# Side-chain substitutions in a minibinder against a JAB1/MPN/MOV34 domain protein

Our target was a JAB1/MPN/MOV34 metalloenzyme domain-containing protein from Cystobacterineae.

Target sequence: MLALRRGGSEALIPPEVLARMIRHLEAAWPQEGCGVILRSGAGEGGSWRVIPLPNVSPTPHVAYAFAPEAWLQVCLDADARQEEVACVFHSHVDAPAVFSAEDRRQAAPSGIPLLPQVSYVVVAIRGGRAASASRSVWRAGDFQTVPLALADFRFEKPV

Starting minibinder: MDEFDELLELIEEYSKGRDGEPFKKLKERISFPRSFITNEEEYERYVKLYRKELKELIKKLKRR

In silico complex, binder last:
């Protein structure tokens, strides 16, 4: 299921990449997990990397925050590899995978996105397991949110 | 004026120059995490970190 294809500028995130993100977020439970997904390359041939980041929020069960140096280091590493931040992701603990008013304010405090090329992925973790997810993309002057199919998140590793 | 606002204004001035794209990128980078700052020690560390990054970027580009 390709929930990310609604005429936006967003490239499809490969299922294996989503699975890596989900494993990190499930492991962070009962705290909110967070991180970024980097993308490199032009068009279809690009590569994707999941960079988990520590949640340094003073209230990590209900909010996330990136450490100052961790965010900068991700950006510098991306420059060195000719990558861009494609997604910022975090989890909601025992709460819906909605792009909340607070998430929206963080992304676009003046009504214009601070990171115009970035989409936001929220994963609801219930009892330590991913239950639902969404991706929000800035398009046509607003964030447009679509669900992400859970089947795309659950790859088993080869033994 | 807020130290972050002063830094943003300084970066904006460099972004108007011949090689302004890296400064525009730096502006985005420091703007996004601002909402995560919850105390004065974190604020001061953030400002210091990004002033250093601005200085390094200027240094790299002065050869032109």
């Amino acid at each position: 299921m390709l929930a990310l294809r609604r005429g936006g500028s967003e490239a499809l995130i490969p299922p294996e990449v989503l699975a890596r993100m989900i494993r990190h977020l499930e492991a962070a439970w009962p705290q909110e997990g967070c991180g970024v997904i980097l993308r490199s390359g032009a068009g279809e041939g690009g590569s994707w990397r999941v960079i988990p980041l520590p949640n340094v929020s003073p209230t990590p069960h209900v909010a996330y925050a990136f450490a100052p140096e961790a965010w900068l280091q991700v950006c510098l590493d991306a420059d060195a590899r000719q990558e861009e931040v494609a997604c910022v992701f975090h989890s909601h603990v025992d709460a819906p995978a909605v792009f909340s008013a607070e998430d929206r304010r963080q992304a676009a405090p003046s009504g214009i996105p601070l990171l115009p090329q970035v989409s936001y992925v929220v994963v609801a973790i219930r009892g330590g397991r991913a239950a639902s997810a969404s991706r929000s993309v800035w398009r046509a002057g607003d964030f447009q949110t679509v669900p992400l199919a859970l089947a795309d998140f659950r790859f088993e590793k080869p033994v | 004026m807020d130290e972050f606002d002063e830094l943003l204004e300084l970066i904006e001035e460099y972004s108007k120059g011949r090689d302004g794209e890296p400064f525009k990128k730096l502006k985005e980078r420091i703007s996004f995490p601002r909402s995560f700052i919850t105390n004065e020690e974190e604020y001061e560390r953030y400002v210091k970190l990004y002033r250093k990054e601005l200085k390094e970027l200027i240094k790299k580009l002065k050869r032109r």

All the structures and binding outcomes that follow were predicted by computer, and none was measured.

## K25E + F36L + L49I + Y50V

Our first mutant was K25E + F36L + L49I + Y50V. In the starting binder, K25 formed salt bridges with target D79 and E84, and F36 lay against target Y64, A65 and F66. Binder L49 touched target E69 and L72, a leucine it shared with binder Y50.

Predicted affinity was far lower, and no reliable bound arrangement emerged. Putting a negative charge beside two acidic residues may have contributed, but we could not separate the substitutions.

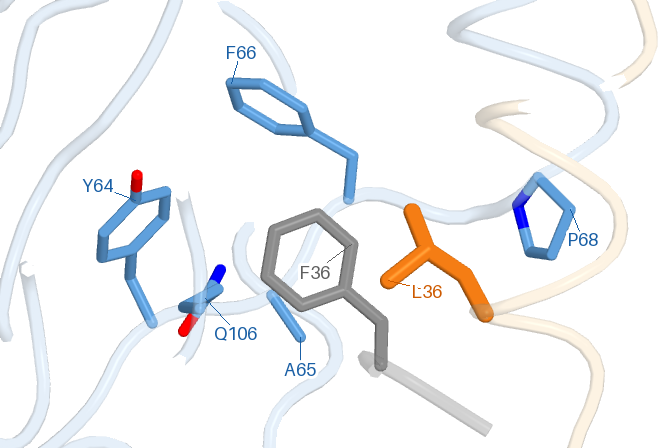
F36L is shown near target Y64, A65, F66, P68 and Q106, with the old side chain in gray, the new one in orange and target residues in blue. Each close-up shows one of several predicted models, with close polar atoms joined by dashes; the discussion ignores those that don't recur across predictions.

## L49M

The parent sequence, meaning the best design so far, was still the starting one. L49M changed the leucine in its third helix that rested on target E69 and L72.

Predicted binding was essentially unchanged, so we kept leucine. Methionine preserved those contacts and also reached target P68. Either nonpolar side chain seemed to serve here.

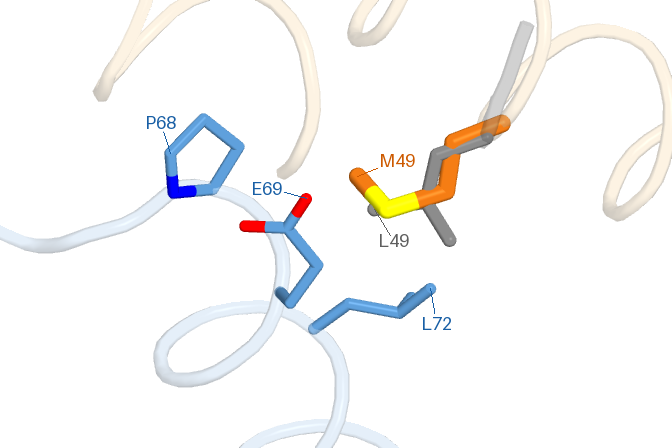
L49M is shown with target P68, E69 and L72.

## F32Q

F32Q replaced a phenylalanine in the binder's second helix that nestled against target F66, W71, V88 and L115.

This substitution alone was predicted to impair binding severely, leaving the complex's geometry uncertain. A polar amide was probably a poor replacement for a large ring among such hydrophobic neighbors.

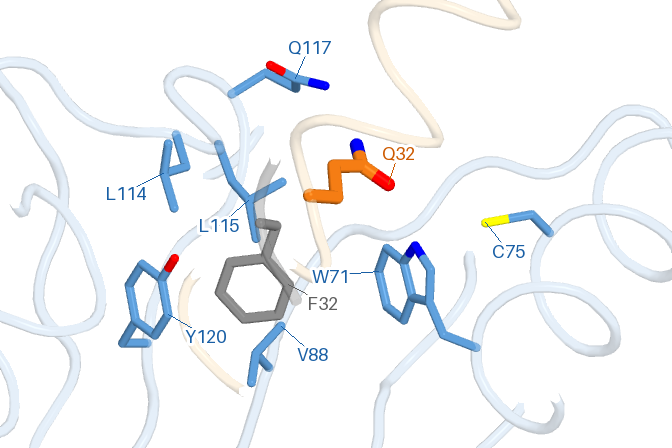
F32Q is shown with target residues including W71, V88, L115 and Y120.

## F32K + F36L + R45Q + E53K

Next came F32K + F36L + R45Q + E53K. Binder F32 occupied the hydrophobic patch around target W71, and F36 covered target Y64 to F66. In the third helix, R45 grazed target P68 and E69, while E53 leaned on target L72.

The mutant was expected to be a much weaker binder, and it could not be placed on the target with confidence. A charged lysine in the hydrophobic patch was a plausible cause, though the other changes may also have mattered.

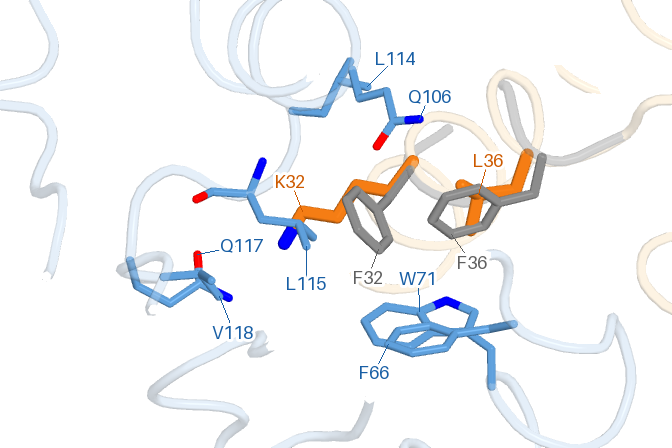
F32K and F36L are laid onto the parent's pose, near target F66, W71, Q106 and L115.

## R29K + S31F + E42M + E53M

In R29K + S31F + E42M + E53M, the most connected residue replaced was binder R29. It made backbone-mediated hydrogen bonds with target W71 and C75, lay along C75, and formed a salt bridge with target D79. Binder S31 and E42 only brushed target L114 and P68, respectively, and E53 contacted target L72.

Predicted affinity fell sharply, with no dependable model of the complex. Lysine retained the charge but perhaps could not reproduce arginine's interactions. Its share of the loss remained unknown.

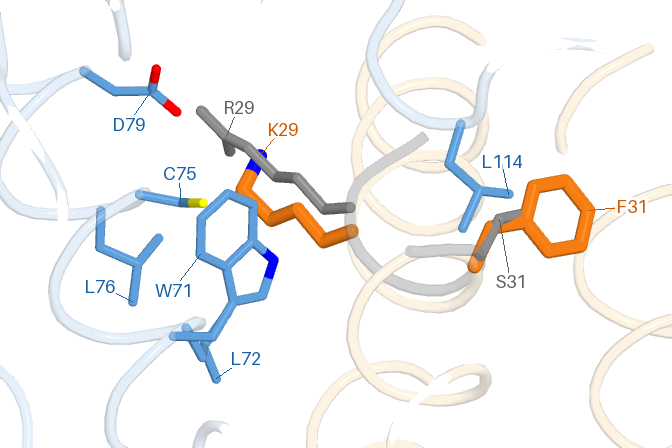
R29K and S31F are shown with target W71, L72, C75, L76, D79 and L114.

## F36L

Here F36L stood alone, replacing the second-helix ring that spanned target Y64, A65 and F66.

It was predicted to impair binding. Leucine kept target A65 and F66 and reached Q106, whose backbone also gained a hydrogen bond from binder S35. Contact with target Y64 disappeared, however, suggesting that this loop needed the broader aromatic surface.

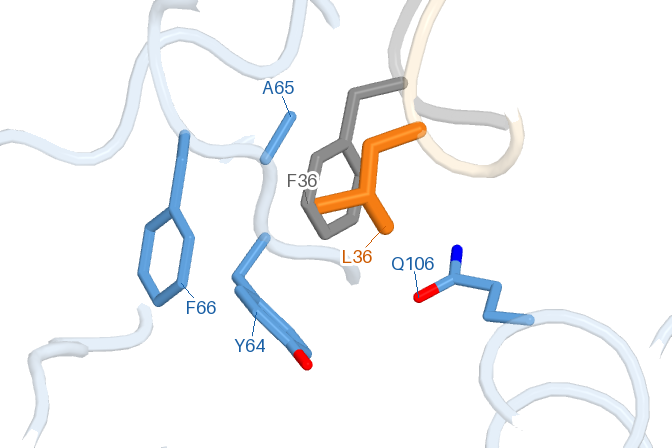
F36L is shown with target Y64, A65, F66 and Q106.

## Y50H

Y50H exchanged a third-helix tyrosine that sat against target L72.

Predicted affinity was lower. Histidine still touched L72, but the second helix's contacts shifted. Binder K24 took over the salt bridge to target E84 from K25, and binder E28 took over the hydrogen bond to target W71 from R29, also meeting target L115. Binder F32 lost target V88. The smaller, more polar ring may have altered how the whole binder sat.

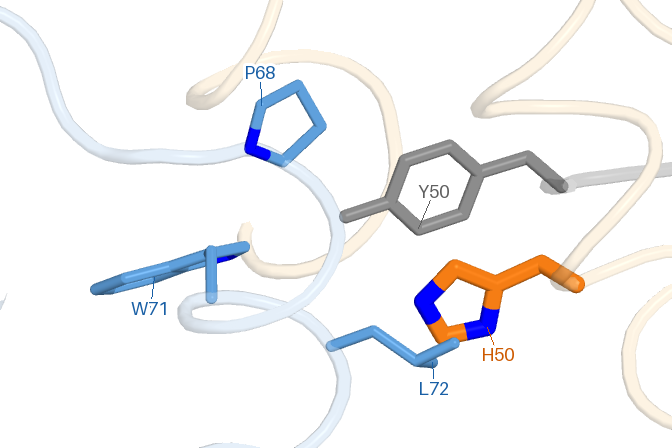
Y50H is shown with target P68, W71 and L72.

## Y46V

With Y46V, the substitution fell on another third-helix tyrosine, this one touching target P68.

The mutant was expected to be a stronger binder, and it became the parent sequence. Valine maintained the contact, and binder P33 now reached target P68 as well. A compact side chain plausibly let the binder settle more closely around that proline.

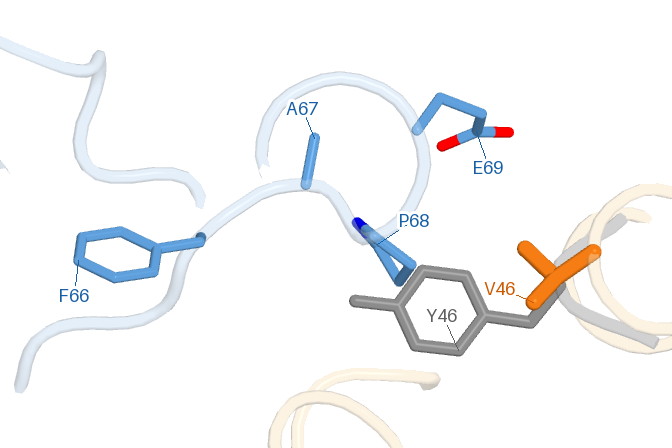
Y46V is shown with target F66, A67, P68 and E69.

## F32V + I37F + L49I + E53I

To this parent we added F32V + I37F + L49I + E53I. Binder F32 now touched target Y120 as well as F66, W71, V88 and L115. I37, in a binder loop, skimmed target P68. Binder L49 met target E69 and L72, and E53 met target L72 and L76.

The combination was predicted to impair binding greatly and gave no trustworthy docking. Valine was probably too small to stand in for F32, although this mutant did not isolate it.

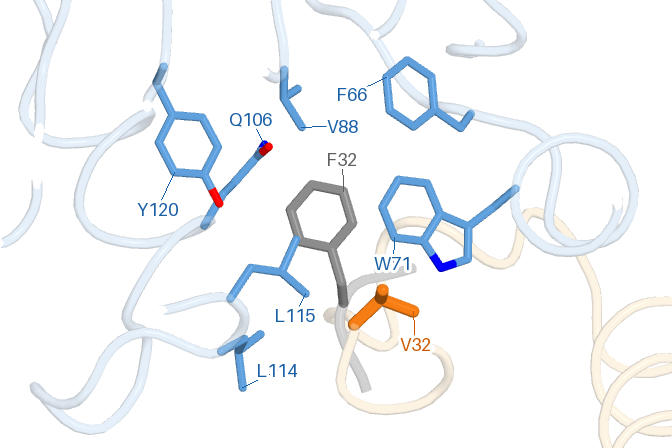
F32V is shown with target residues including F66, W71, V88, L115 and Y120.

## F36L with V46 in place

We then revisited F36L in the parent carrying V46, where binder F36 still covered target Y64, A65 and F66.

This time predicted affinity was much lower. Leucine held on to F66 only, and binder F32 lost target Y120. In both backgrounds leucine gave up target Y64, which supported the idea that the ring's reach mattered.

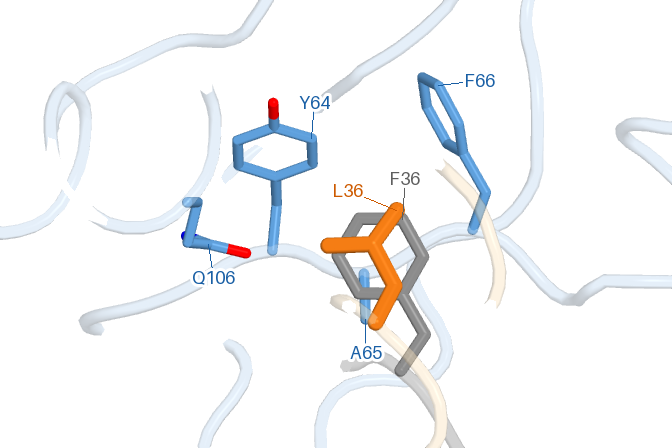
F36L is shown with target Y64, A65, F66 and Q106.

## E53I

On its own, E53I replaced the third-helix glutamate lying against target L72 and L76.

It was predicted to improve binding, so it joined Y46V in the parent sequence. Yet isoleucine made only glancing contact with L72, and added packing could not explain the gain. Removing a charge from beside two leucines, on a face that also held acidic residues, may have helped.

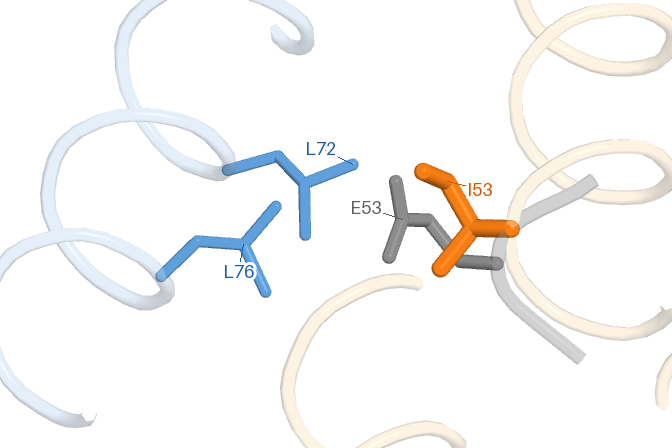
E53I is shown with target L72 and L76.

## K25R

K25R altered a second-helix lysine that, in the new parent, made only marginal contact with target D79.

We were left with what was expected to be a weaker binder. Arginine formed salt bridges with target D79 and E84, so the contacts did not account for the result. Attractive charge pairs in a model were no guarantee of higher predicted affinity.

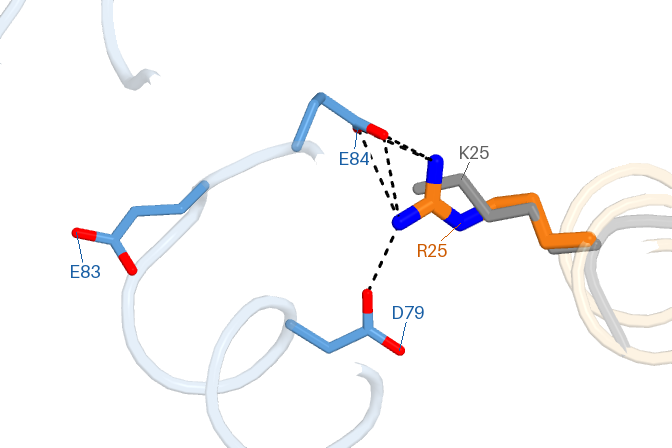
K25R is shown with target D79, E83 and E84.

## K25R + E28I + E42N + I53F

The same substitution appeared in K25R + E28I + E42N + I53F. Binder K25 and I53 lightly touched target D79 and L72, respectively. Binder E28 rested on target P116, and E42 sat near the similarly charged target E69.

Predicted affinity dropped a long way. Binder R25 paired with target D79, F53 lay against target L72 and L76, and N42 had no lasting contact. Binder I28 left P116 and merely grazed target L114 and L115. K25R had been unfavorable alone, but we could not assign the further loss.

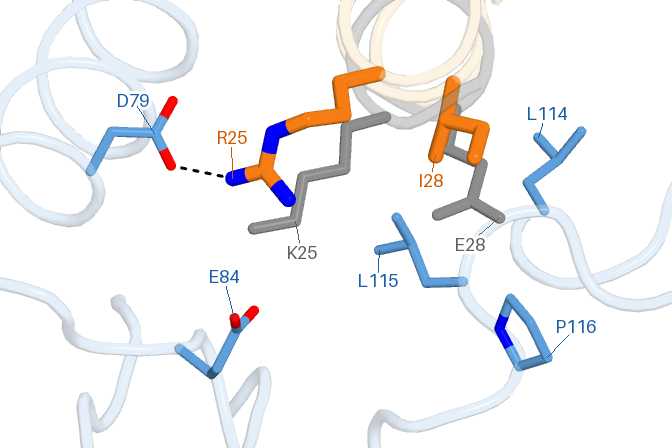
K25R and E28I are shown with target D79, E84, L114, L115 and P116.

## D19N

D19N neutralized a binder loop residue that had no persistent contact with the target.

It was predicted to leave binding about the same and was not kept. Asparagine also stayed clear of the target, which fitted the neutral result. A hydrogen bond appeared between binder S35 and target Q106 without evident benefit.

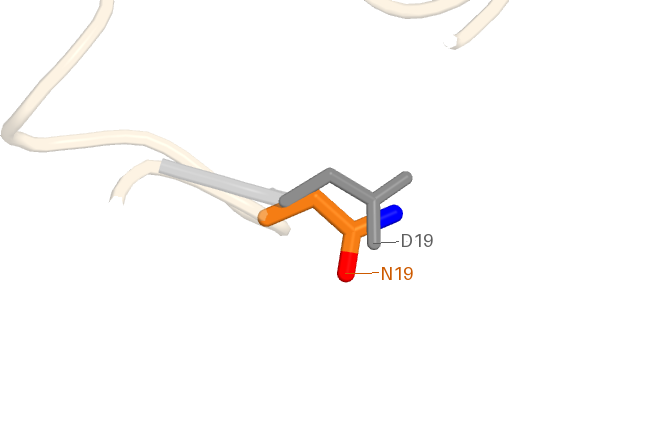
D19N is shown with no target residue close enough to be drawn.

## D19N + K24R + R29Y + K55R

In D19N + K24R + R29Y + K55R, only binder R29 had been in regular contact with the target. It made a backbone hydrogen bond to target W71, touched C75 and formed a salt bridge with D79.

Predicted affinity was higher, and all four substitutions entered the parent sequence. Binder Y29 kept the backbone bond, spread across target L72, C75, L76 and D79, and hydrogen-bonded to D79. The other new residues remained off the interface. Elsewhere, binder S35 bonded to target Q106 and V46 reached target E69, while E28 lost target P116.

Tyrosine plausibly suited this helix by offering a ring to the leucines and a hydroxyl to the aspartate. It was never tested alone, though, so the credit belonged to the combination.

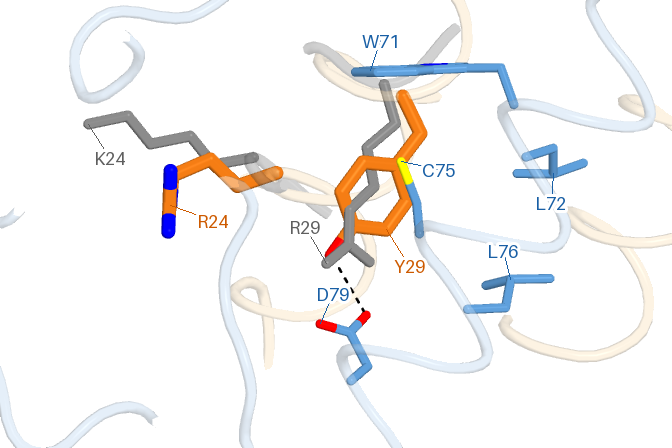
R29Y and K24R are shown with target W71, L72, C75, L76 and D79.

## K25T + L26M + Y29F + P33Y

K25T + L26M + Y29F + P33Y reworked the binder's second helix. K25 had formed a salt bridge with target D79, and Y29 had hydrogen-bonded to it while covering the adjoining helix surface. Binder L26 had brushed target L72, and P33 had fitted against target P68 and W71.

The set was predicted to impair binding heavily, and no convincing complex was found. Removing both polar partners of D79 could have been responsible, as could crowding from tyrosine in place of proline.

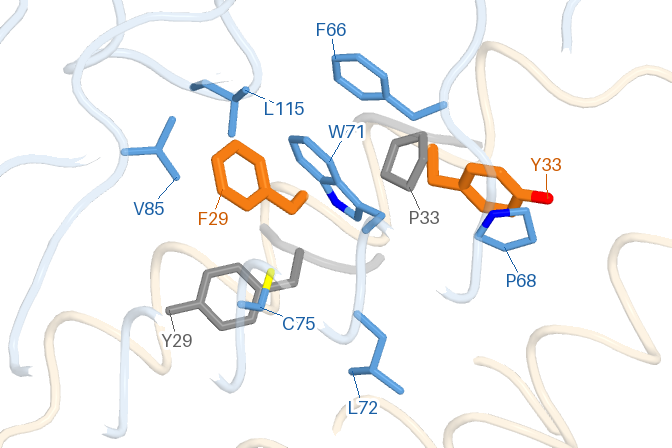
Y29F and P33Y are shown with target residues including P68, W71, L72 and C75.

## F32M

F32M replaced the ring that contacted target F66, W71, V88, L115 and Y120, at a position that also made a backbone hydrogen bond to target Q106.

The mutant was expected to be a far weaker binder. Methionine retained only W71 and L115. Binder Y29 also lost target L72, and S35 lost its bond to target Q106. Hydrophobicity alone seemed insufficient without phenylalanine's size and flat shape.

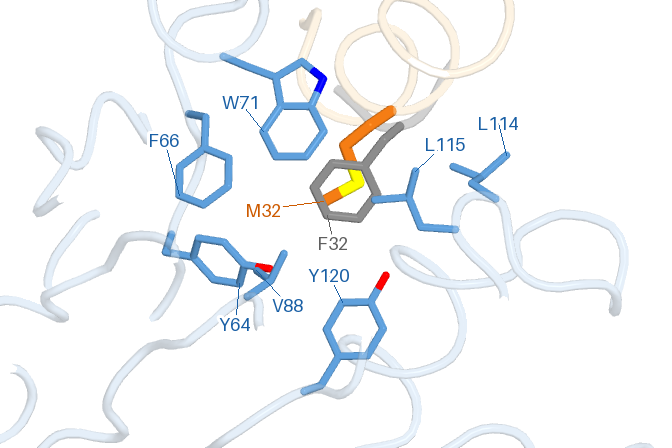
F32M is shown with target residues including F66, W71, V88, L115 and Y120.

## F32Q with Y29 in place

We also tried F32Q in the parent carrying Y29, where binder F32 filled the same hydrophobic patch.

Once again predicted affinity was far lower, and the binder's position could not be established. The substitutions gathered elsewhere apparently could not compensate for losing this ring.

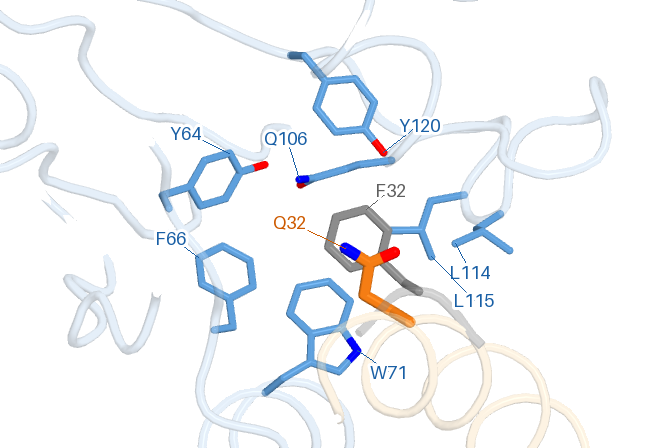
F32Q is shown with target residues including F66, W71, Q106, L115 and Y120.

## What this target wanted from a binder

The best design carried D19N + K24R + R29Y + Y46V + E53I + K55R. Its interface was modelled with confidence, and its predicted affinity was far higher than at the start.

Final sequence: MDEFDELLELIEEYSKGRNGEPFRKLKEYISFPRSFITNEEEYERVVKLYRKILRELIKKLKRR

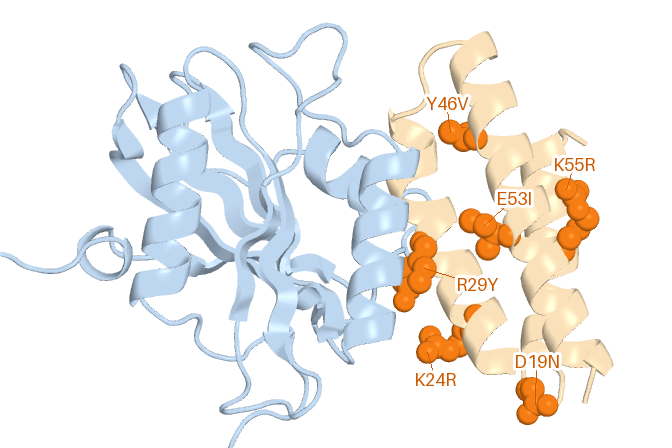
The whole final complex is shown with the target in pale blue, the binder in pale orange and side chains that differ from the start as orange spheres.

Above all, the predictions favored two phenylalanines on the binder's second helix: F32 among target F66, W71, V88, L115 and Y120, and F36 across target Y64 to F66. Nearby, the best design placed Y29 along target L72 to D79, K25 against target D79 and P33 against target P68 and W71, although Y29 and P33 were never assessed singly. Binder S35, T38 and R45 added contacts with target Q106, P58 and E69, respectively.

On the third helix, the predictions favored compact valine at binder position 46, beside target P68. Around target L72, they favored leucine or methionine at 49, tyrosine over histidine at 50, and isoleucine over glutamate at 53.

They argued against polar or nonaromatic replacements at binder position 32, leucine at 36, and arginine at 25 despite its salt bridges. Overall, the predictions favored well-fitted nonpolar side chains at the center of the interface, with polar partners for target D79, E69 and Q106 around its edge.